Researcher: The target is the plasmid stabilization system protein ParE from Burkholderia: MTPAPYRVVFSPEAVDQLSELEARIAARGAPVTAQRYVDAIVTFCEQLDRFPQRGVPREDLLVGLRLTHYRGSTVIAYRITEEQVAVLGIYHGGQDYAADFQSSIDD

The starting nanobody is: QVKLQESGGGLVQPGGSLRLSCASSVPRSLTLYMGWYRQAPGKQRELVAGIYKDGSTNYADSVKGRFTISRDDAKNTVFLQMNSLTTEDTAVYYCNARANYYYSGLQYWGQGTQVTVSS

This is the structural model for those sequences.
Amino acid sequence: MTPAPYRVVFSPEAVDQLSELEARIAARGAPVTAQRYVDAIVTFCEQLDRFPQRGVPREDLLVGLRLTHYRGSTVIAYRITEEQVAVLGIYHGGQDYAADFQSSIDD
Amino acid sequence: QVKLQESGGGLVQPGGSLRLSCASSVPRSLTLYMGWYRQAPGKQRELVAGIYKDGSTNYADSVKGRFTISRDDAKNTVFLQMNSLTTEDTAVYYCNARANYYYSGLQYWGQGTQVTVSS
Repeated sequence: MTPAPYRVVFSPEAVDQLSELEARIAARGAPVTAQRYVDAIVTFCEQLDRFPQRGVPREDLLVGLRLTHYRGSTVIAYRITEEQVAVLGIYHGGQDYAADFQSSIDD
Repeated sequence: QVKLQESGGGLVQPGGSLRLSCASSVPRSLTLYMGWYRQAPGKQRELVAGIYKDGSTNYADSVKGRFTISRDDAKNTVFLQMNSLTTEDTAVYYCNARANYYYSGLQYWGQGTQVTVSS
């Protein structure tokens, strides 16, 4: 019996990150390319609806946090709840995702 | 930062037409619904028309047959064609987008565009 797929949802921060990425690529004069690039990242994230436990746990940064990679250089930060996979952040080009989660510990 | 930018509002005589546009920076693949709402002074904001990701639409009864919502995915823009306008259509028209959120209930709103129908 195949388990019911998780609903994949995006945090406001992840939506902002994707919107900013799209705008940055579009500013190079390639708005169709920018749309397709962001579409591909979203499609990849949506595939976490099945077997989301395959990402690398990073409980040291945030309880329940997992990381996976899109095409090597893009880091997808997410958590699994009972019925959802919540995409918390999209990081690319060596961005320091750990800083985003360490601030919640320091508070 | 996500932005919705409305345009196309203005002053028009009864029976006239206007076409509103809303350009969205919400990634199109995350957008579940885009819609137009309106608010007249002293009244609550009300739905005018909406379009879902699958292309299905809904309309307020007061605008059916007169208003048409449409979408251009390449421009990430929705349009509201408003025909046969009456003074009852005078309001600020707001663009709304709903994205796939971890905490449901968050929406994006434009700043609004004034539509005035007056003799």

Modeller: Every structure and binding outcome here comes from a computed prediction, not a measurement.

Researcher: If Y to L at position 102, numbering sequentially along the nanobody, were the only difference from the start, would binding stay the same?

Modeller: No, it is predicted to increase. In CDR3, Y102 rests against V9 on a target strand. Leucine keeps that contact, reaches the target's A86 and forms a backbone-to-backbone hydrogen bond with its F10. The smaller side chain may let the two backbones approach. This becomes the best design so far.

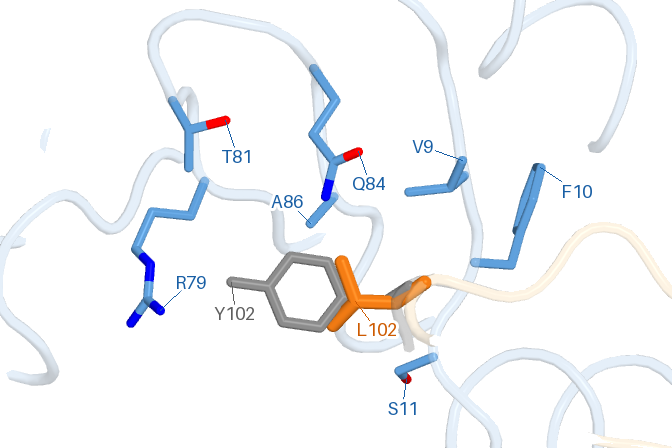
Y to L at position 102, with the old side chain gray, the new one orange and target residues, including V9, F10 and A86, blue. Throughout, dashed lines are the polar contacts of just the one model drawn; a bond that most other predictions lack is treated as absent in the text.

Researcher: Is that design a worse binder after Y to S at position 101?

Modeller: No, it is predicted to bind better. This CDR3 tyrosine lies against the target's P12 and V15, whereas serine hydrogen-bonds to the backbone of target F10. The binder's N100 also loses its packing against target V9. A small polar group may suit the strand's edge better than a bulky ring. The mutation is kept.

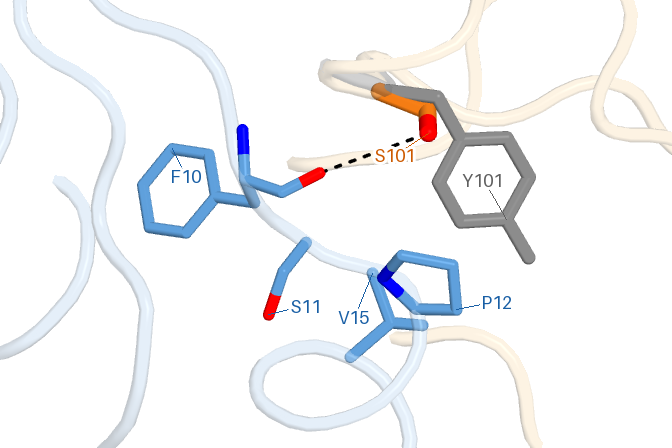
Y to S at position 101, beside target F10, P12 and V15.

Researcher: Relative to the best design so far, would S to L at position 29 raise or lower binding?

Modeller: Lower it, and sharply, the prediction says. S29 in CDR1 hydrogen-bonds to D39 on a target helix and fits against both D39 and V42. Leucine is larger and lacks the hydroxyl, which could explain the loss, but this design has no reliable bound structure to inspect. Serine stays.

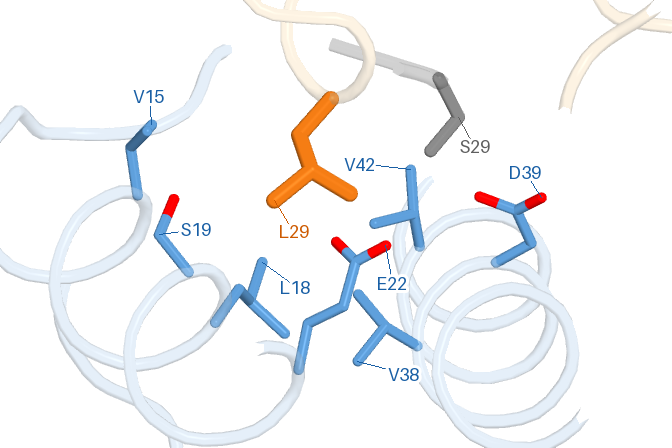
S to L at position 29, with target V38, D39 and V42.

Researcher: After L to S at position 102, does binding go down?

Modeller: No, predicted binding stays about level. Serine loses leucine's contact with target S11 but keeps the packing against V9 and the backbone bond to F10. The binder's Q1 also gains a backbone hydrogen bond to target E20. In this design, the backbone at 102 seems to matter more than side-chain bulk. Leucine is retained.

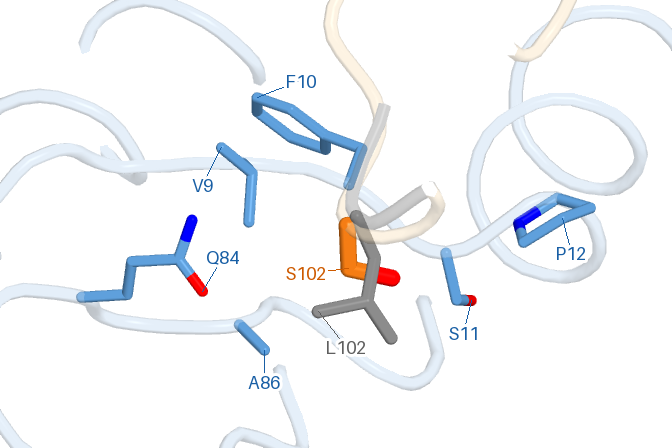
L to S at position 102, near target V9, F10 and S11.

Researcher: Would you expect S to E at position 29 to loosen the binder's hold?

Modeller: Yes, the modelled hold loosens greatly. No trustworthy arrangement of the complex emerges, so the reason is an inference: glutamate removes the hydroxyl that bonds to the target's D39 and brings a negative charge toward that acidic residue. The mutation is dropped.

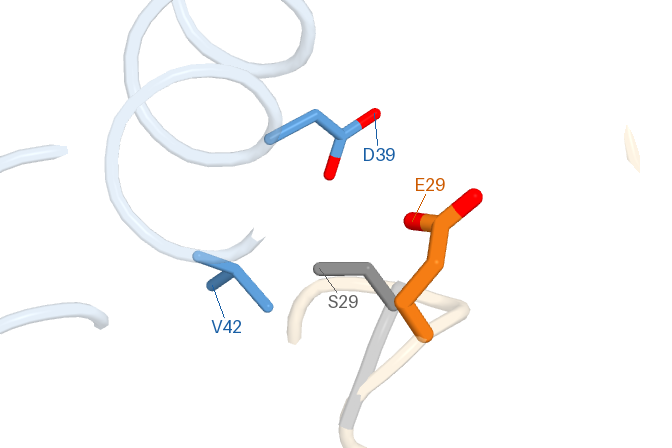
S to E at position 29, with target D39 and V42.

Researcher: How does L to F at position 106 affect recognition of the target?

Modeller: Predicted recognition improves. Both side chains at this CDR3 position sit against the target's P12, and elsewhere the binder's L30 loses contact with target V15, so the contacts alone don't explain the gain. Aromatic faces often stack well on proline rings, which may be happening here. The design with F106 is now the best so far.

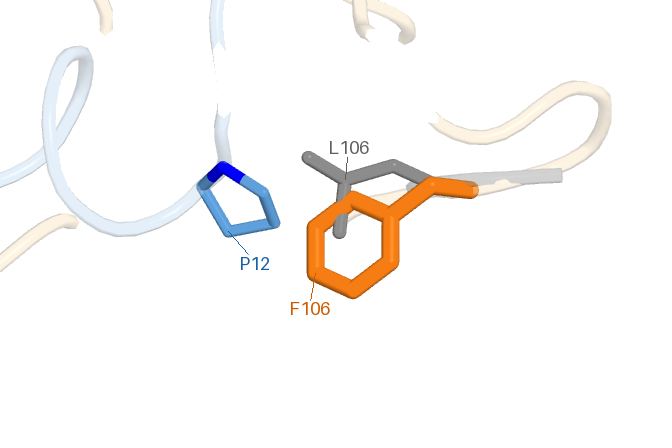
L to F at position 106, beside target P12.

Researcher: If L to Y at position 102 were the only change to that design, would binding remain the same?

Modeller: No, it is expected to decrease. Tyrosine touches the target's V9, S11 and A86 as leucine does, and also leans on F10, but loses the backbone bond to it. The binder's L30 regains target V15, and its S101 bonds to the F10 backbone again. Those gains apparently don't replace the backbone pairing at 102, so leucine stays.

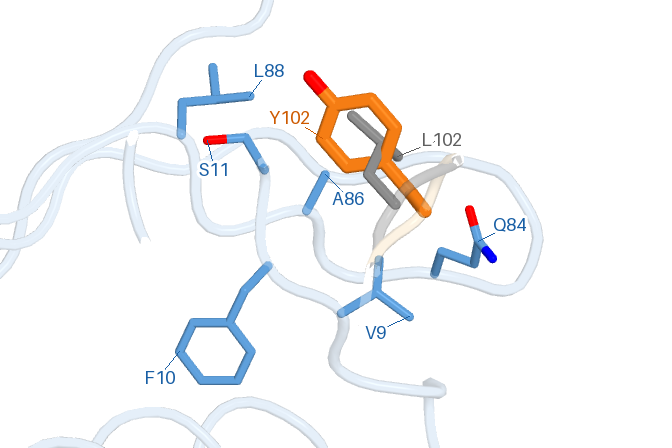
L to Y at position 102, among target V9, F10, S11 and A86.

Researcher: Does F to I at position 106 make a worse binder than the best design so far?

Modeller: Yes, it is predicted to bind worse. Phenylalanine lies against the target's P12, while isoleucine only grazes it. Nearby, the binder's N100 loses its backbone bond to target F10 and L102 loses target A86, although L30 picks up target V15. Being hydrophobic seems insufficient here, and the ring may help seat the whole loop. F106 is kept.

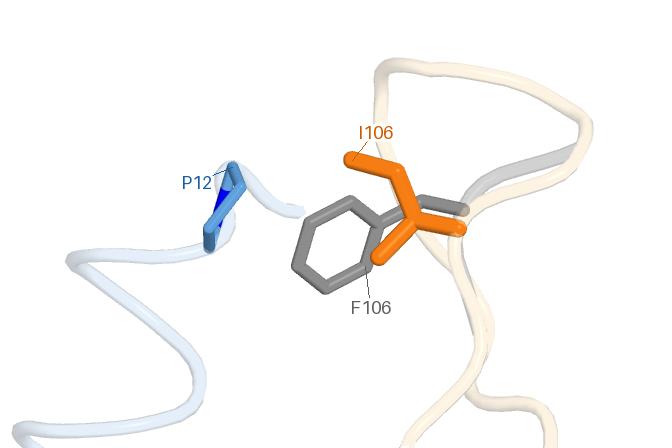
F to I at position 106, beside target P12.

Researcher: Would S to Y at position 29 be expected to raise or lower binding?

Modeller: Lower it, by a large predicted margin. The binder can't be placed on the target with confidence. Tyrosine has a hydroxyl, but on the end of a large ring, probably too far out to reproduce serine's bond to target D39 and close fit against V42. The design is set aside.

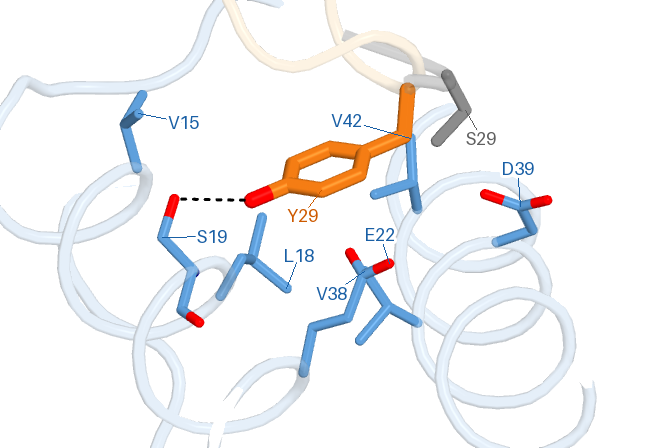
S to Y at position 29, with target L18, V38, D39 and V42.

Researcher: Does binding fall after P to Y at position 27?

Modeller: Yes, computed binding falls steeply. P27 in CDR1 nestles against L18, S19 and V38 on the target's helices. Tyrosine gives up L18, extends to E22, D39 and V42, and hydrogen-bonds with S19, Q35 and D39. Elsewhere the binder's V2 and L30 gain packing, but its S25 loses a hydrogen bond to target S19, and its R28 and S29 stop packing against target Q35 and V42 respectively. The ring may make its new contacts at the cost of the loop's fit. Proline stays.

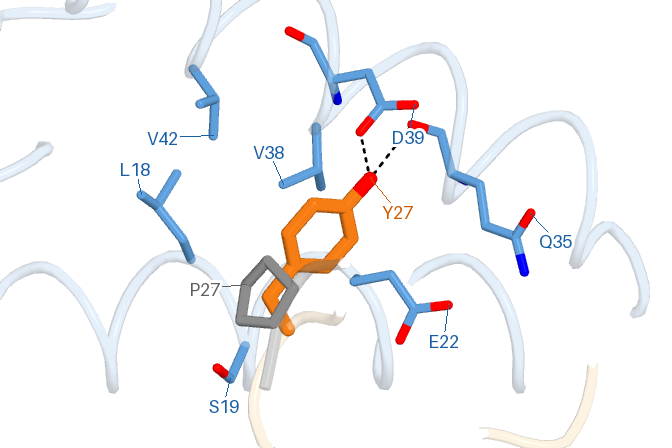
P to Y at position 27, among target L18, S19, E22, Q35 and D39.

Researcher: Would L to V at position 30 loosen the hold on the target?

Modeller: Yes, it is predicted to loosen. L30 in CDR1 meets the hydrophobic F10 and V42 of the target. Valine touches both and adds V15, while the binder's S29 gains packing against target D39. These contacts don't account for the decline, though a shorter, branched side chain may fill the space less well. Leucine is retained.

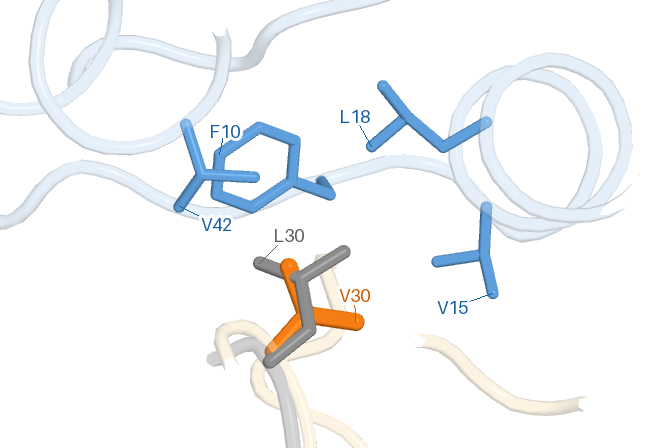
L to V at position 30, near target F10, V15 and V42.

Researcher: What does N to L at position 100 do to recognition?

Modeller: Recognition suffers badly in the prediction. N100 in CDR3 hydrogen-bonds to the backbone of target V8, and its own backbone pairs with that of target F10. Leucine loses both bonds and simply rests against the target's V9 and F10. A strand edge presents polar backbone groups, which likely suit an amide far better than a hydrocarbon. Asparagine stays.

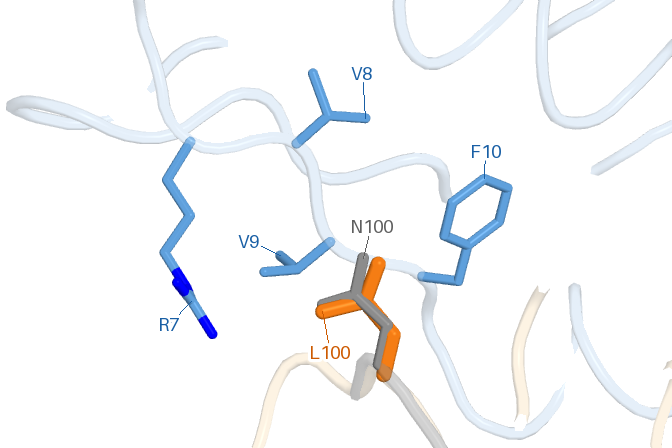
N to L at position 100, along target V8, V9 and F10.

Researcher: With F106 now in place, would binding remain the same if L to S at position 102 were the only change?

Modeller: No, this time it is predicted to decrease. Serine keeps target V9 and the backbone bond to F10 but loses S11 and A86. The binder's L30 gains target V15 and its S101 bonds to the F10 backbone. When this mutation was neutral, leucine wasn't touching A86, so it may now have more to lose. L102 remains.

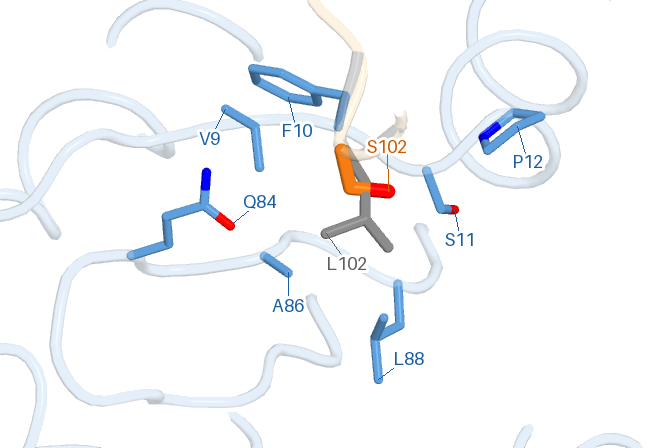
L to S at position 102, with target V9, F10, S11 and A86.

Researcher: Is the binder worse after L to S at position 30?

Modeller: Yes, far worse by prediction, with no dependable bound structure. Serine is small and polar, so it presumably can't cover the hydrophobic patch that the target's F10 and V42 offer to leucine. The mutation isn't carried forward.

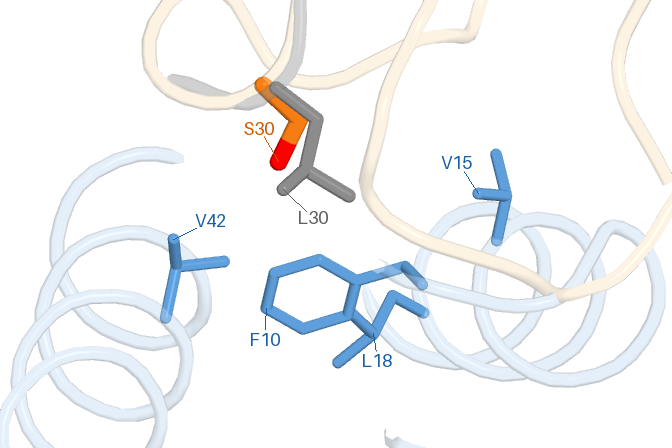
L to S at position 30, overlaid on the earlier design's pose, with target F10, V15 and V42.

Researcher: Against the best design so far, would P to S at position 27 raise or lower binding?

Modeller: It is expected to lower it a great deal. Serine touches target S19 and hydrogen-bonds with S19 and E22, but abandons proline's contacts with L18 and V38. The binder's S29 and L30 gain packing, yet its framework residues S25 and A74 lose their hydrogen bonds to target S19 and Q35. New polar bonds seem a poor exchange for proline's nonpolar ring and rigidity, so P27 stays.

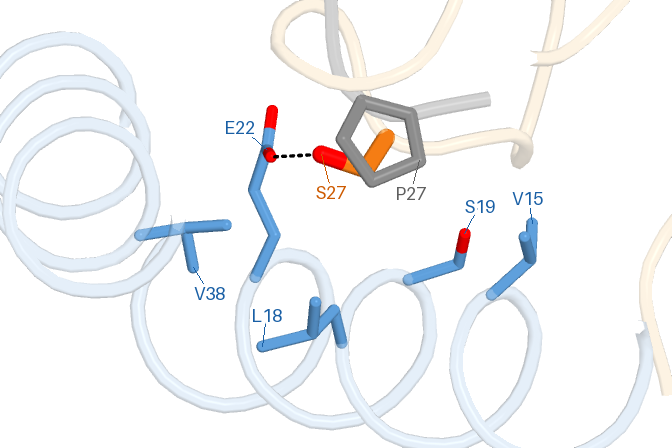
P to S at position 27, near target L18, S19, E22 and V38.

Researcher: After L to D at position 30, does binding go down?

Modeller: Yes, predicted binding drops heavily, and the binder's placement is too uncertain to read contacts from. Aspartate would put a charge where leucine meets the target's F10 and V42, and burying it there is probably costly. Leucine is kept.

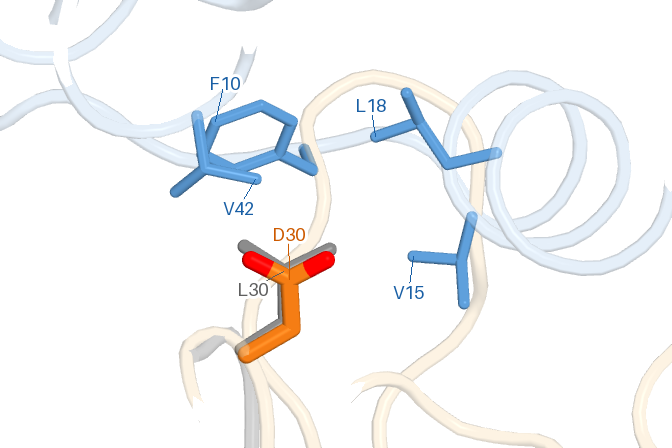
L to D at position 30, overlaid on the earlier design's pose, with target F10, L18 and V42.

Researcher: Would you expect P to A at position 27 to weaken the hold?

Modeller: Yes, the modelled hold is much weaker. Alanine still meets target L18 and S19, and its backbone bonds to S19, but it misses V38. The binder's S25 loses its bonds to target S19, and R28 loses its salt bridge to target D39. A new backbone bond from R28 to target E22 and extra packing by the binder's S29 and L30 don't compensate. With large, polar and small replacements all faring poorly, proline probably shapes the loop for its neighbours. It stays.

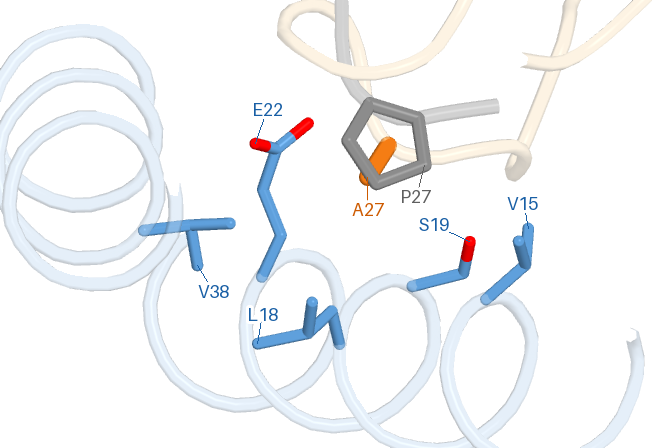
P to A at position 27, beside target L18, S19 and V38.

Researcher: How is recognition affected by R to P at position 28?

Modeller: Predicted recognition suffers severely. R28 in CDR1 lies along the target's Q35, hydrogen-bonds to it and forms a salt bridge with D39. Proline only brushes target E22 and Q35, although the binder's L30 gains target V15. Losing arginine's reach and positive charge is the likely cause, and proline may also distort the loop. Arginine is retained.

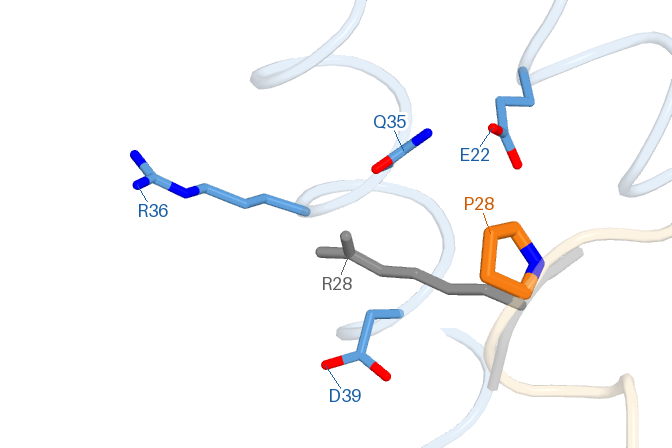
R to P at position 28, with target E22, Q35 and D39.

Researcher: Which design is best overall?

Modeller: The one combining Y to S at position 101, Y to L at position 102 and L to F at position 106. It is predicted to bind far better than the start, with a confidently modelled interface. Its sequence is: QVKLQESGGGLVQPGGSLRLSCASSVPRSLTLYMGWYRQAPGKQRELVAGIYKDGSTNYADSVKGRFTISRDDAKNTVFLQMNSLTTEDTAVYYCNARANSLYSGFQYWGQGTQVTVSS

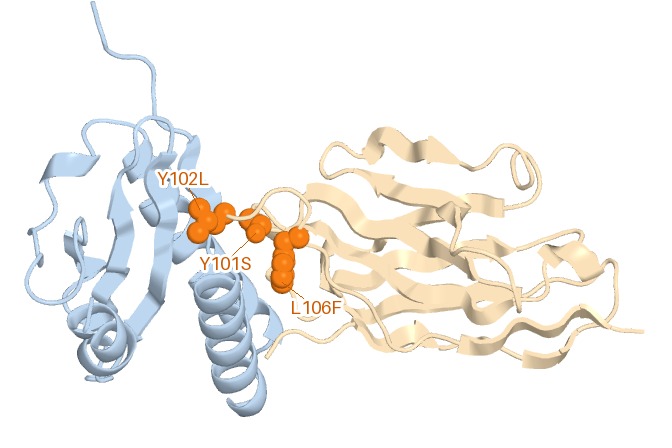
The final complex, with the target pale blue, the binder pale orange and the side chains changed from the start as orange spheres.

Researcher: What does this target want from a binder?

Modeller: In CDR1, the predictions favor a rigid proline at 27 against target L18, S19 and V38, an arginine at 28 reaching Q35 and D39, and a small serine at 29 bonding to D39. Position 30 does best with leucine over target F10 and V42. They disfavor replacing P27, putting proline at 28, adding bulk or negative charge at 29, and making 30 shorter, polar or charged.

In CDR3, they favor hydrogen bonds to the target's strand backbone at V8 and F10, with asparagine at 100, serine rather than tyrosine at 101, and a leucine at 102 that allows backbone pairing while touching target V9 and A86. Position 106 does best with an aromatic ring against target P12. The choices to avoid there are leucine at 100, tyrosine at 101 or 102, and isoleucine at 106, while serine at 102 is neutral at best.